Student: The target is a TIL domain-containing protein from Ecdysozoa: MISTLVSSASHNLCGKNTIASGCGSPCQPTCSSPPGACIAVCVSTCNCKPGYVRHDVTNECILKSQCPK

The starting antibody Fv, with heavy (HC) and light (LC) chains each numbered sequentially, is: VH: EVQLVESGGALVQPGRSLRLSCAASGFTVSSSDMHWVRQAPGKGLEWVSGINPDGSIMGYADSVKGRFTISRDNAKNSLYLQVNSLRAEDTALYYCVKQDWEYLDDGDDVEWKYYWGQGTLVTVSS VL: DIVMTQFPLSLPVTPGEPASISCRSSQSLYYYDGYYMLDWYLQKPGQSPQLLIYLASNRTSGVPDRFSGSGSGTDFTLKISRVEAEDVGVYYCMQRNISTTFGQGTRLEIK

Computed backbone of the complex, before any changes:
């Protein structure tokens, strides 16, 4: 029974703390930017899971509390 | 003070093209998302198109995709909308909109601000 | 696209009385990190629209306390606790989640 693992591997090319989306925002929350700062268009992308934002340099999804400052 | 002045609206026949312009003063547009929003006579607001600061991301309403092209010239502090293959349903007052945000004093919250021009009228009639 | 439906479309109000405007979206407006991507605008007669409420519940600077926004998911409400003459105009909800669309507008009038 590896359907969930295979599905995660085949659908989630995005890496740690992400959710693959066929229709997400091209500009996701980052440590330095507010949500919604970007043109609202639907793109196939890797979104950070809830509570996570993109690090401004590494682009990794990290907890908001872990943002540099 | 921020001012946005649209121009280029006209009375034209269906199938023709226009180029709408928006000149900004009192700020630089280079740091802002910019939008076109239209309002048909006696009707509600309709978002038409938007463009991010460096022009790398653009969005269009389904009703105008393939016919309208948004662009910006940050050196001239200006926004443009090329409107091709015009139809009667494109008749509207076209607004230029600047979308901004700034951090509040607590550092975690932001306040969104929108600046609107007065609009330029496009009329498409046989 | 996400369809935004407002009601009522026409709202006559006696000055000093409360008013309530509803906005329903065809899809959830939930955004990552707990935000709902729903703004409220007022277009006063002869003027360009002005932002009242952003991200469902946040008042813009200069907007009186009598205005409040609430809701989640697909159902959102703008309330005016005591309507004043200066509140006359057309109110729009707007979503900016995966696309940008406005509701049809609610015309608020003093009766």
């Amino acid at each position: 029974m590896i359907s969930t693992l295979v599905s995660s591997a085949s659908h989630n090319l995005c890496g740690k703390n992400t959710i693959a989306s066929g229709c997400g925002s091209p500009c996701q929350p980052t440590c330095s930017s507010p949500p919604g700062a970007c043109i609202a268009v639907c793109v196939s992308t890797c979104n950070c899971k809830p509570g996570y934002v993109r690090h401004d340099v590494t682009n990794e999804c990290i907890l908001k509390s872990q943002c540099p400052k | 003070e921020v001012q946005l002045v649209e121009s280029g609206g006209a009375l034209v026949q269906p199938g023709r093209s226009l180029r709408l312009s928006c000149a900004a003063s009192g700020f630089t547009v280079s740091s802002s998302d910019m939008h076109w929003v239209r309002q048909a006579p006696g009707k509600g607001l309709e978002w038409v198109s938007g463009i991010n600061p460096d022009g790398s991301i653009m969005g269009y309403a389904d009703s105008v995709k393939g016919r309208f092209t948004i662009s910006r010239d940050n050196a001239k502090n200006s926004l443009y909308l090329q409107v091709n293959s015009l139809r009667a349903e494109d008749t509207a007052l076209y607004y230029c909109v600047k979308q901004d945000w700034e951090y509040l004093d607590d550092g975690d919250d932001v306040e969104w601000k929108y600046y609107w021009g007065q609009g330029t009228l496009v009329t498409v009639s046989s | 696209d996400i369809v935004m439906t407002q009601f009522p479309l026409s709202l006559p109000v006696t000055p000093g009385e409360p008013a309530s405007i509803s906005c329903r979206s065809s899809q959830s407006l939930y955004y990552y990190d707990g935000y709902y991507m729903l703004d409220w605008y007022l277009q006063k007669p002869g003027q360009s629209p002005q932002l009242l409420i952003y991200l469902a519940s946040n008042r813009t600077s200069g907007v009186p306390d009598r205005f409040s926004g609430s809701g989640s998911g697909t159902d959102f409400t703008l309330k005016i606790s005591r309507v004043e003459a200066e509140d006359v105009g057309v109110y729009y909800c707007m979503q900016r989640n995966i696309s940008t669309t406005f509701g049809q507008g609610t015309r608020l009038e003093i009766k």

Tutor: All structures and binding effects here are model predictions, so experiments might show otherwise.

Student: HC Tyr103 in CDR-H3 hydrogen-bonds to target Ser32's backbone, and LC Arg96 in CDR-L3 grazes target Gly36 and Ala40. Does HC Y103R with LC R96K improve binding?

Tutor: No, it's predicted to be roughly neutral, so the starting design stays. Both replacements keep those contacts, which probably explains the tie.

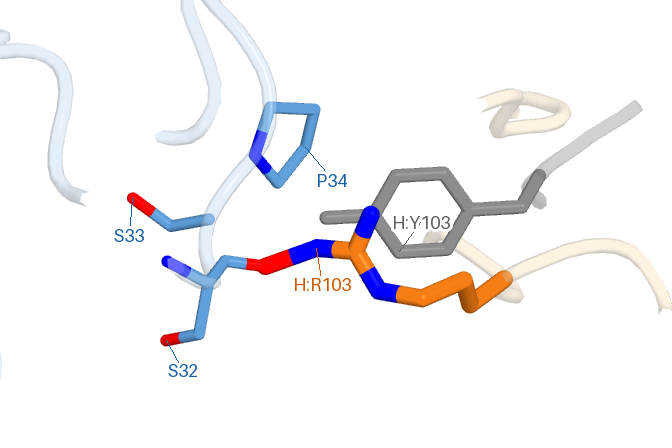
HC Y103R (old side chain gray, new orange) beside target Ser32 and Pro34 (blue). Only one of the repeated predictions is pictured each time, with dashes for its possible hydrogen bonds; the text goes by what most predictions agree on, which may be fewer bonds.

Student: HC Ile57 in CDR-H2 rests against target Pro26 and Ile39, and LC Tyr31 in CDR-L1 against target Pro29 and Pro35. What affinity change is expected from HC I57K with LC Y31F?

Tutor: A predicted decrease, with no reliable bound structure. Charge on a nonpolar patch or the missing hydroxyl could be responsible.

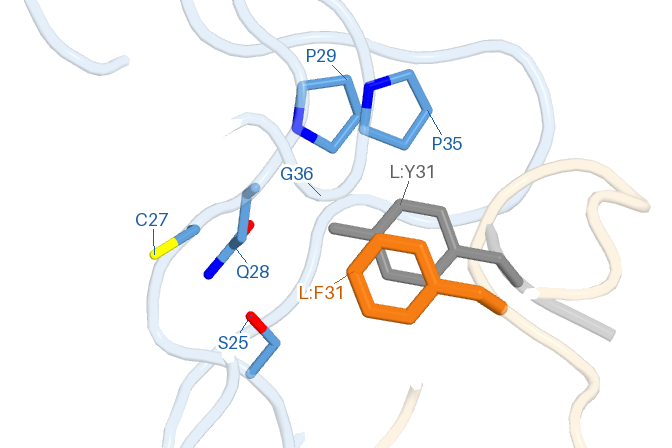
LC Y31F near target Pro29 and Pro35.

Student: HC Gly59 in CDR-H2 skims target Val41. Is HC G59L, with LC Y31W and R96V, an upgrade or a downgrade?

Tutor: A predicted downgrade, and the binder's placement is uncertain. The larger leucine or tryptophan may not fit.

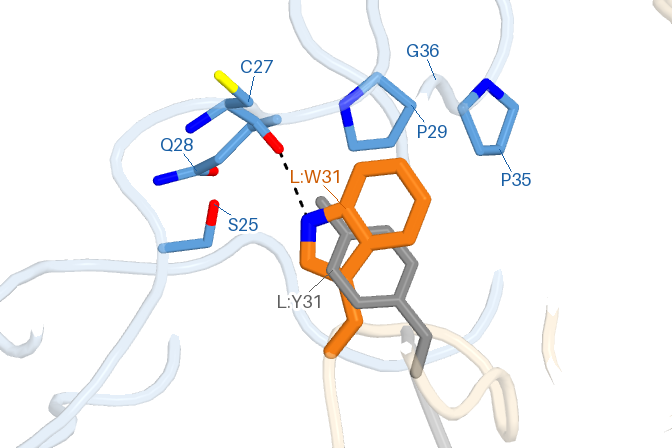
LC Y31W near target Pro29 and Pro35.

Student: HC Trp101 in CDR-H3 lies against target Pro34, and LC Ser99 in CDR-L3 brushes target Ala40. Would you estimate that HC W101Y with LC S99P strengthens, weakens or preserves binding?

Tutor: Weakens, by this estimate, leaving no dependable structure. Proline might distort the loop, but neither change is isolated.

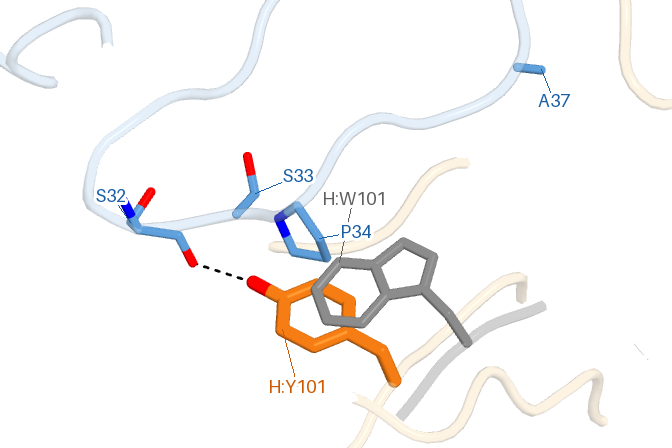
HC W101Y near target Pro34 and Ala37.

Student: HC Gly50 in CDR-H2 grazes target Ile39, and HC Trp112 in CDR-H3 covers target Pro34, Gly36 and Ala37. LC Tyr32 in CDR-L1 has no consistent contact. Do HC G50A, HC W112F and LC Y32F strengthen binding?

Tutor: Yes, predicted binding strengthens, and all three carry forward. HC Ala50 meets target Ile39, HC Phe112 keeps target Gly36 and Ala37, and LC Phe32 reaches target Pro29, Gly51, Val53 and Lys64. HC Gln99 also gains a hydrogen bond to target Cys38's backbone. Better nonpolar packing probably helps, though no single change can be credited.

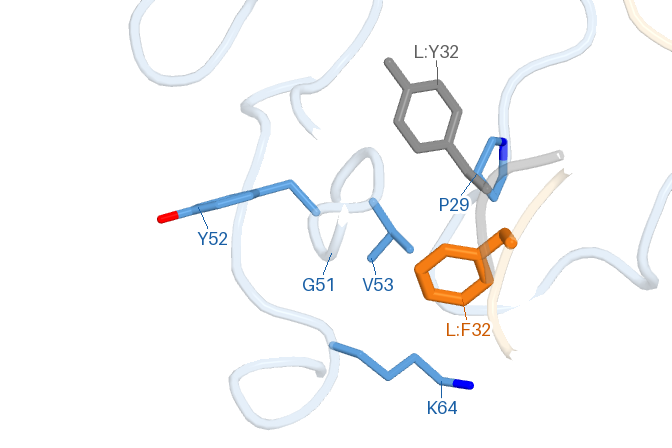
LC Y32F near target Pro29, Val53 and Lys64, with the old binder overlaid on the new pose.

Student: HC Tyr103 now just skims target Ser32 and Pro34, while LC Tyr35 in CDR-L1 leans on target Pro35. Does HC Y103F with LC Y35F improve binding?

Tutor: No, predicted binding worsens. The phenylalanines make similar contacts, but elsewhere the binder loses the bond to target Cys38 and some packing against target Ile39 and Val41. The local contacts don't explain why.

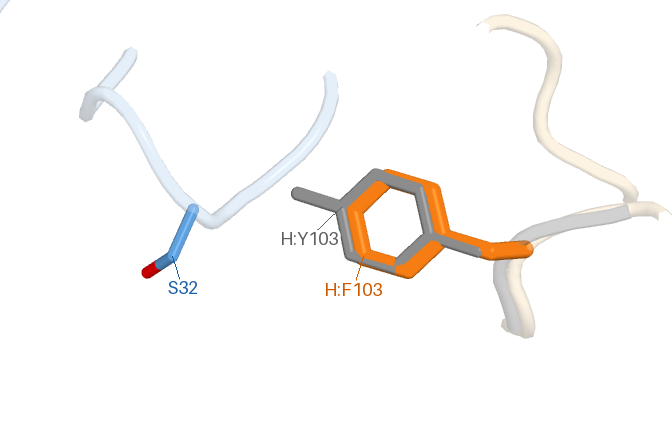
HC Y103F near target Ser32, with the old binder overlaid on the new pose.

Student: HC Trp101 contacts target Pro34 and Ala37, and LC Asn97 in CDR-L3 brushes target Ser25 and Ala40. What is expected of affinity with HC W101Y and LC N97L?

Tutor: A predicted increase, so both are kept. Their contacts persist, while LC Met37 gains target Gly36, LC Ile98 gains target Cys42, and LC Thr100 loses a hydrogen bond to target Ala40. The loops may settle more snugly. HC W101Y's presence here also makes LC S99P the likelier cause of the earlier loss.

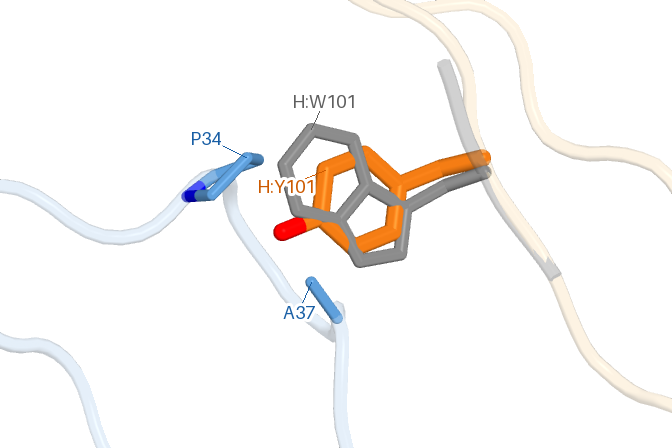
HC W101Y beside target Pro34 and Ala37.

Student: HC Met58 in CDR-H2 grazes target Val41, and HC Gln99 in CDR-H3 bonds to target Cys38. Is HC M58K with HC Q99R an upgrade or a downgrade?

Tutor: A predicted downgrade. Arginine keeps the bond, but HC His35 loses target Ile39. Two added positive charges may suit this nonpolar stretch poorly.

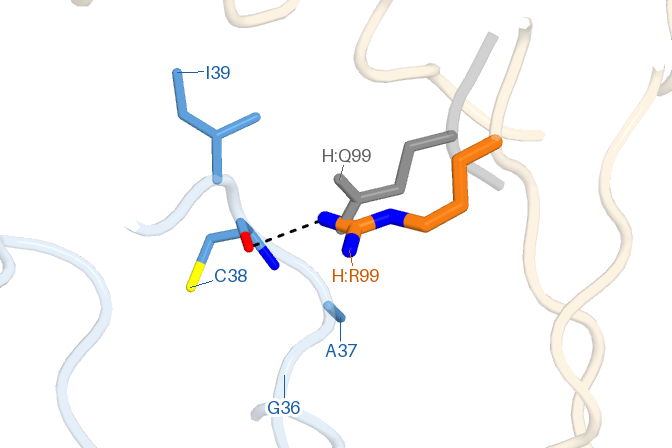
HC Q99R near target Cys38 and Ile39.

Student: In the best design so far, HC His35 in CDR-H1 touches target Ile39, and HC Gly59 skims target Val41. What's your estimate for HC H35R with HC G59P?

Tutor: Much weaker binding, by this estimate, with no trustworthy pose. Arginine may crowd target Ile39, or proline may strain the backbone.

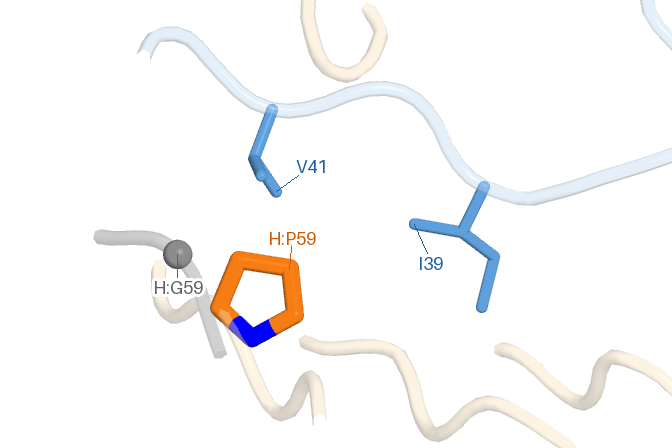
HC G59P near target Ile39 and Val41.

Student: HC Asn52 in CDR-H2 sits against target Ile39, and LC Thr100 in CDR-L3 brushes target Ala40. Do HC N52D and LC T100P strengthen binding?

Tutor: Yes, in the prediction, and both carry forward. Their own contacts are unchanged, and HC His35 loses target Ile39. However, LC Tyr31 gains a hydrogen bond to target Cys27's backbone, and LC Ile98 adds target Gly24 and Ser25. Proline might hold CDR-L3 in a favorable shape, though aspartate could also contribute.

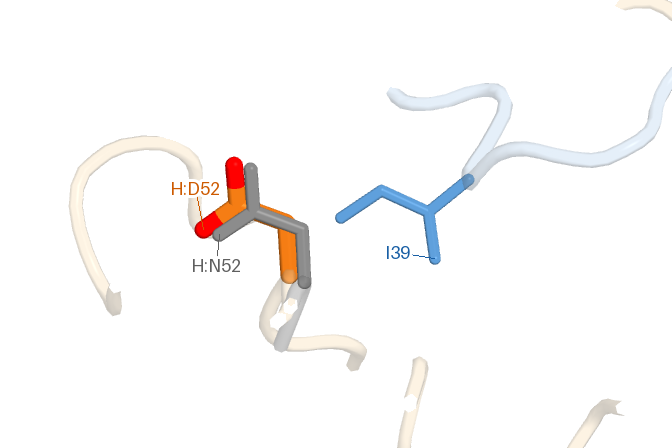
HC N52D beside target Ile39.

Student: LC Tyr31 bonds to the target backbone at Cys27 and Gln28, and LC Phe32 covers the patch around target Val53. Do LC Y31R and F32T improve binding?

Tutor: No, predicted binding is far worse. Arginine keeps only the Cys27 bond, threonine bonds to target Gly51 and Tyr52, and LC Asp33 loses its salt bridge with target Lys64. The new hydrogen bonds apparently cannot replace aromatic packing.

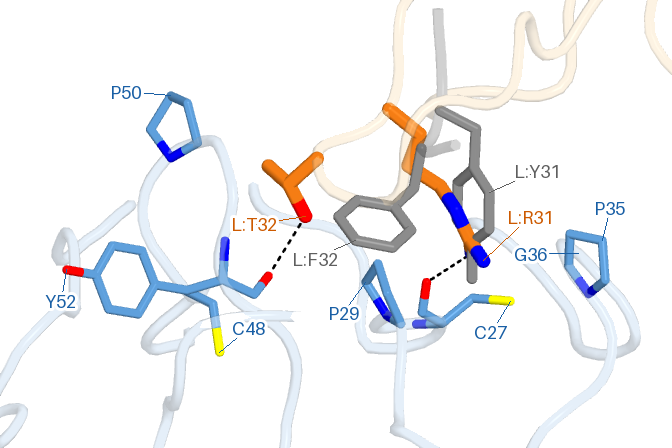
LC Y31R and F32T near target Cys27, Pro29 and Tyr52.

Student: HC Tyr101 rests on target Pro34, and LC Tyr31 and Tyr35 on target Pro35. What affinity change is expected from HC Y101R with LC Y31F and Y35D?

Tutor: A large predicted decrease. Arginine bonds to target Ala37 but leaves Pro34, phenylalanine cannot make tyrosine's hydrogen bonds, and aspartate puts charge against target Pro35. These prolines probably prefer flat aromatic faces.

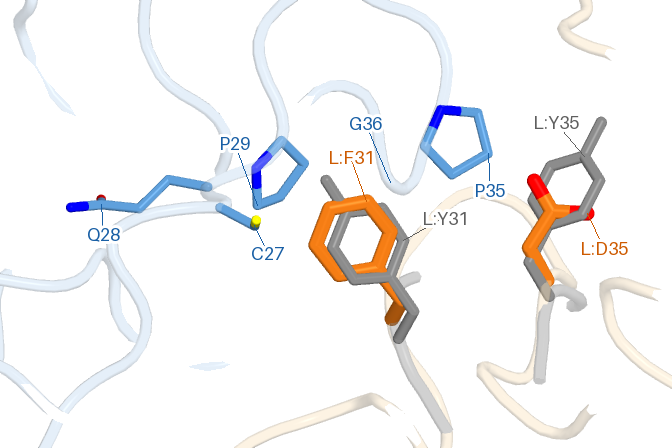
LC Y31F and Y35D near target Cys27, Gln28 and Pro35.

Student: LC Arg96 now bonds to target Gly36's backbone, and LC Ile98 in CDR-L3 covers target Cys23 through Ser25 and Cys42. Are LC R96L and I98T, with HC Y101I, an upgrade or a downgrade?

Tutor: A steep predicted downgrade, without a reliable structure. Giving up a hydrogen-bond donor, nonpolar surface and a ring together is probably too costly.

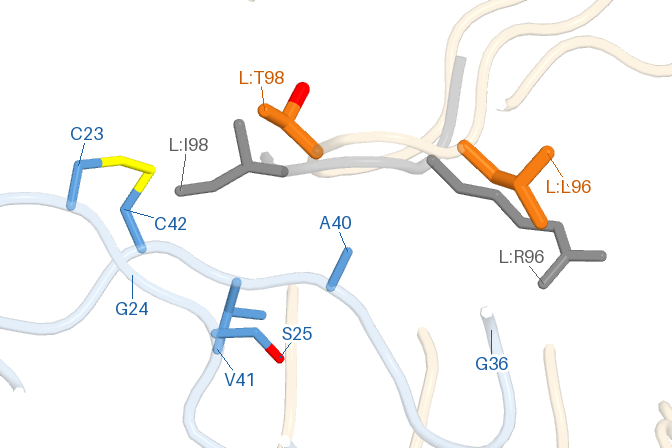
LC I98T and R96L near target Cys23, Gly36 and Cys42.

Student: HC Phe112 covers target Gly36 and Ala37, while LC Ser99 bonds to the target backbone at Ala40 and Cys42. Would HC F112K with LC S99E strengthen, weaken or preserve binding?

Tutor: Greatly weaken it, by this estimate. No clear pose emerges, but both charges would probably lack partners.

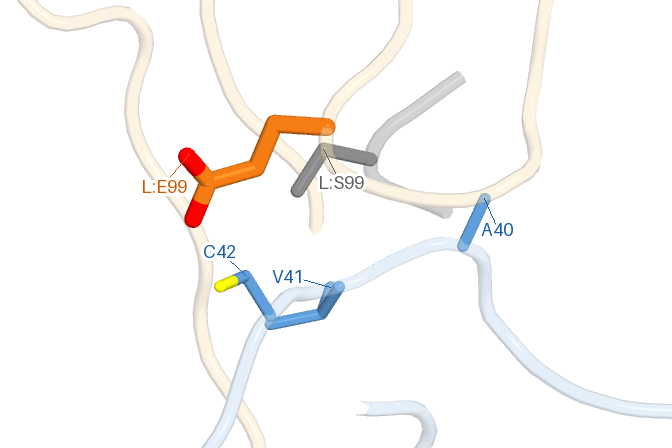
LC S99E near target Ala40 and Cys42.

Student: Does LC S99K at that same serine, with LC Y35I against target Pro35, strengthen binding?

Tutor: No, predicted binding gets much weaker. Isoleucine still touches target Pro35, and lysine keeps the backbone bond to target Ala40, but the bonds to target Cys42 and Cys27 disappear. Serine's small hydroxyl and tyrosine's ring may both matter.

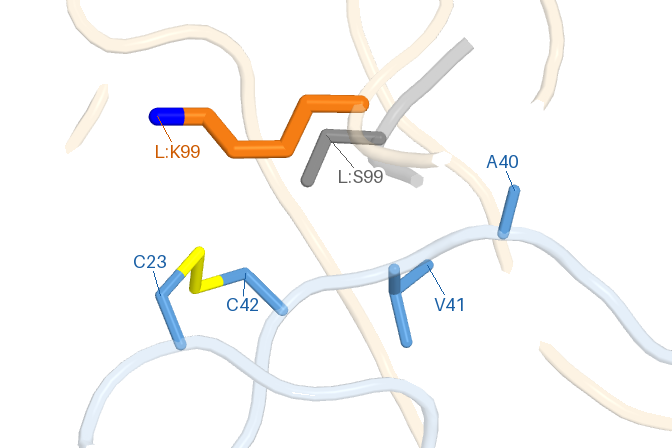
LC S99K near target Cys23, Ala40 and Cys42.

Student: HC Gln99 and LC Arg96 bond to target Cys38 and Gly36, respectively. Does HC Q99L with LC R96Q improve binding?

Tutor: No, modelled binding is far worse. Leucine touches target Ala37, but both bonds vanish, probably because leucine has no polar group and glutamine is shorter than arginine.

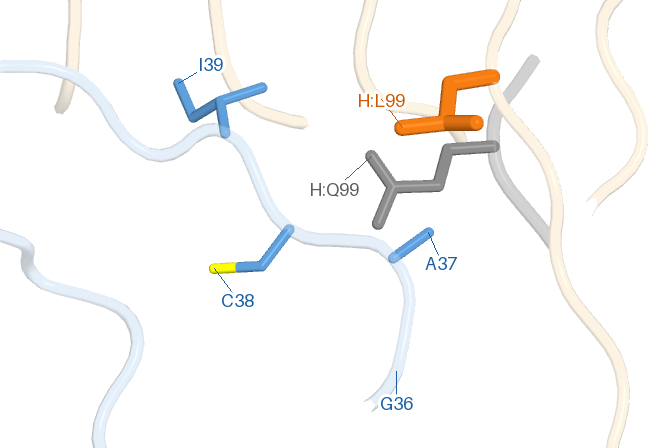
HC Q99L near target Ala37 and Cys38.

Student: What affinity change is expected from HC F112V, over target Gly36 and Ala37, with LC I98S, beside target Cys23 and Cys42?

Tutor: A large predicted decrease, with the placement unresolved. The smaller side chains probably leave gaps at both patches.

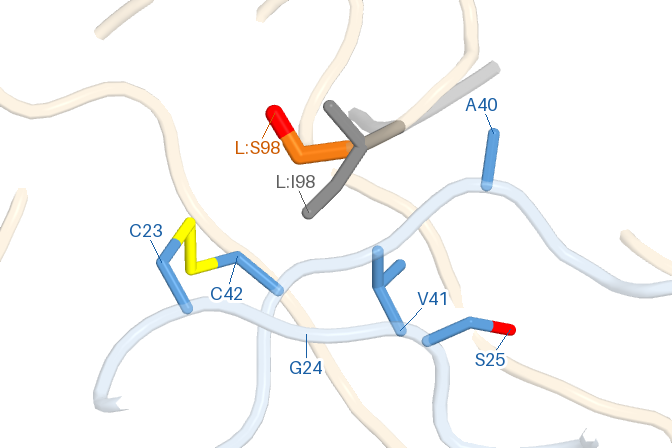
LC I98S near target Cys23, Ser25 and Cys42.

Student: HC Ala50 meets target Ile39, and LC Pro100 grazes target Ala40. Is HC A50H with LC P100R an upgrade or a downgrade?

Tutor: A major predicted downgrade, with no convincing pose. Histidine may be too bulky, and losing proline may loosen the loop.

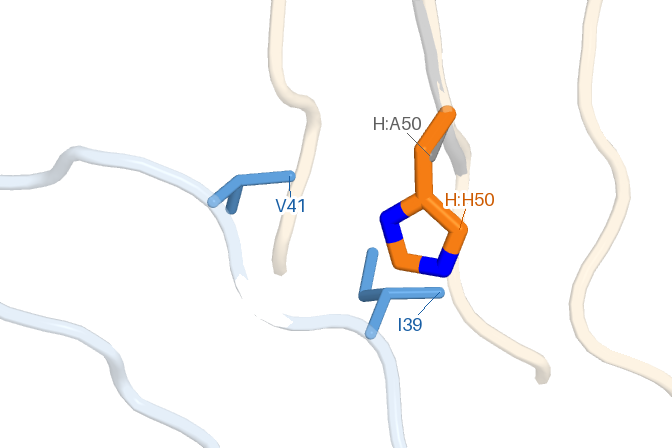
HC A50H near target Ile39 and Val41, with the variant overlaid on the earlier design's pose.

Student: Which design is best overall?

Tutor: The one carrying HC G50A, N52D, W101Y and W112F with LC Y32F, N97L and T100P. It has a confidently modelled interface and is predicted to bind far better than the start: VH: EVQLVESGGALVQPGRSLRLSCAASGFTVSSSDMHWVRQAPGKGLEWVSAIDPDGSIMGYADSVKGRFTISRDNAKNSLYLQVNSLRAEDTALYYCVKQDYEYLDDGDDVEFKYYWGQGTLVTVSS VL: DIVMTQFPLSLPVTPGEPASISCRSSQSLYYFDGYYMLDWYLQKPGQSPQLLIYLASNRTSGVPDRFSGSGSGTDFTLKISRVEAEDVGVYYCMQRLISPTFGQGTRLEIK

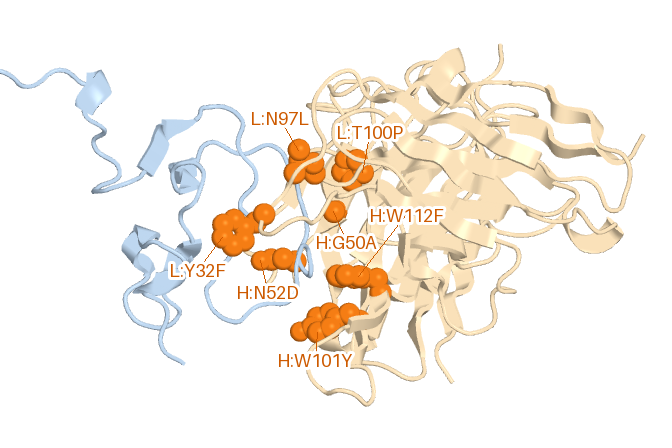
The final complex, with the target pale blue, the binder pale orange and changed side chains as orange spheres.

Student: What does this target want from a binder?

Tutor: The predictions favor aromatic rings at LC 31, 32 and 35 and HC 101 and 103 against target Pro29, Pro34 and Pro35, with HC Phe112 over target Gly36 and Ala37. They favor small HC Ala50 and nonpolar HC Ile57 around target Ile39, and LC Ile98 against target Cys23 and Cys42.

They also favor hydrogen bonds to the target backbone from LC Tyr31, Arg96 and Ser99 and HC Gln99, plus acidic LC Asp33 opposite target Lys64. Because the changes come in groups, individual roles are inferred, but the pattern argues against removing those rings or donors, crowding HC 50 or 59, and adding charge at HC 57, HC 112 or LC 99.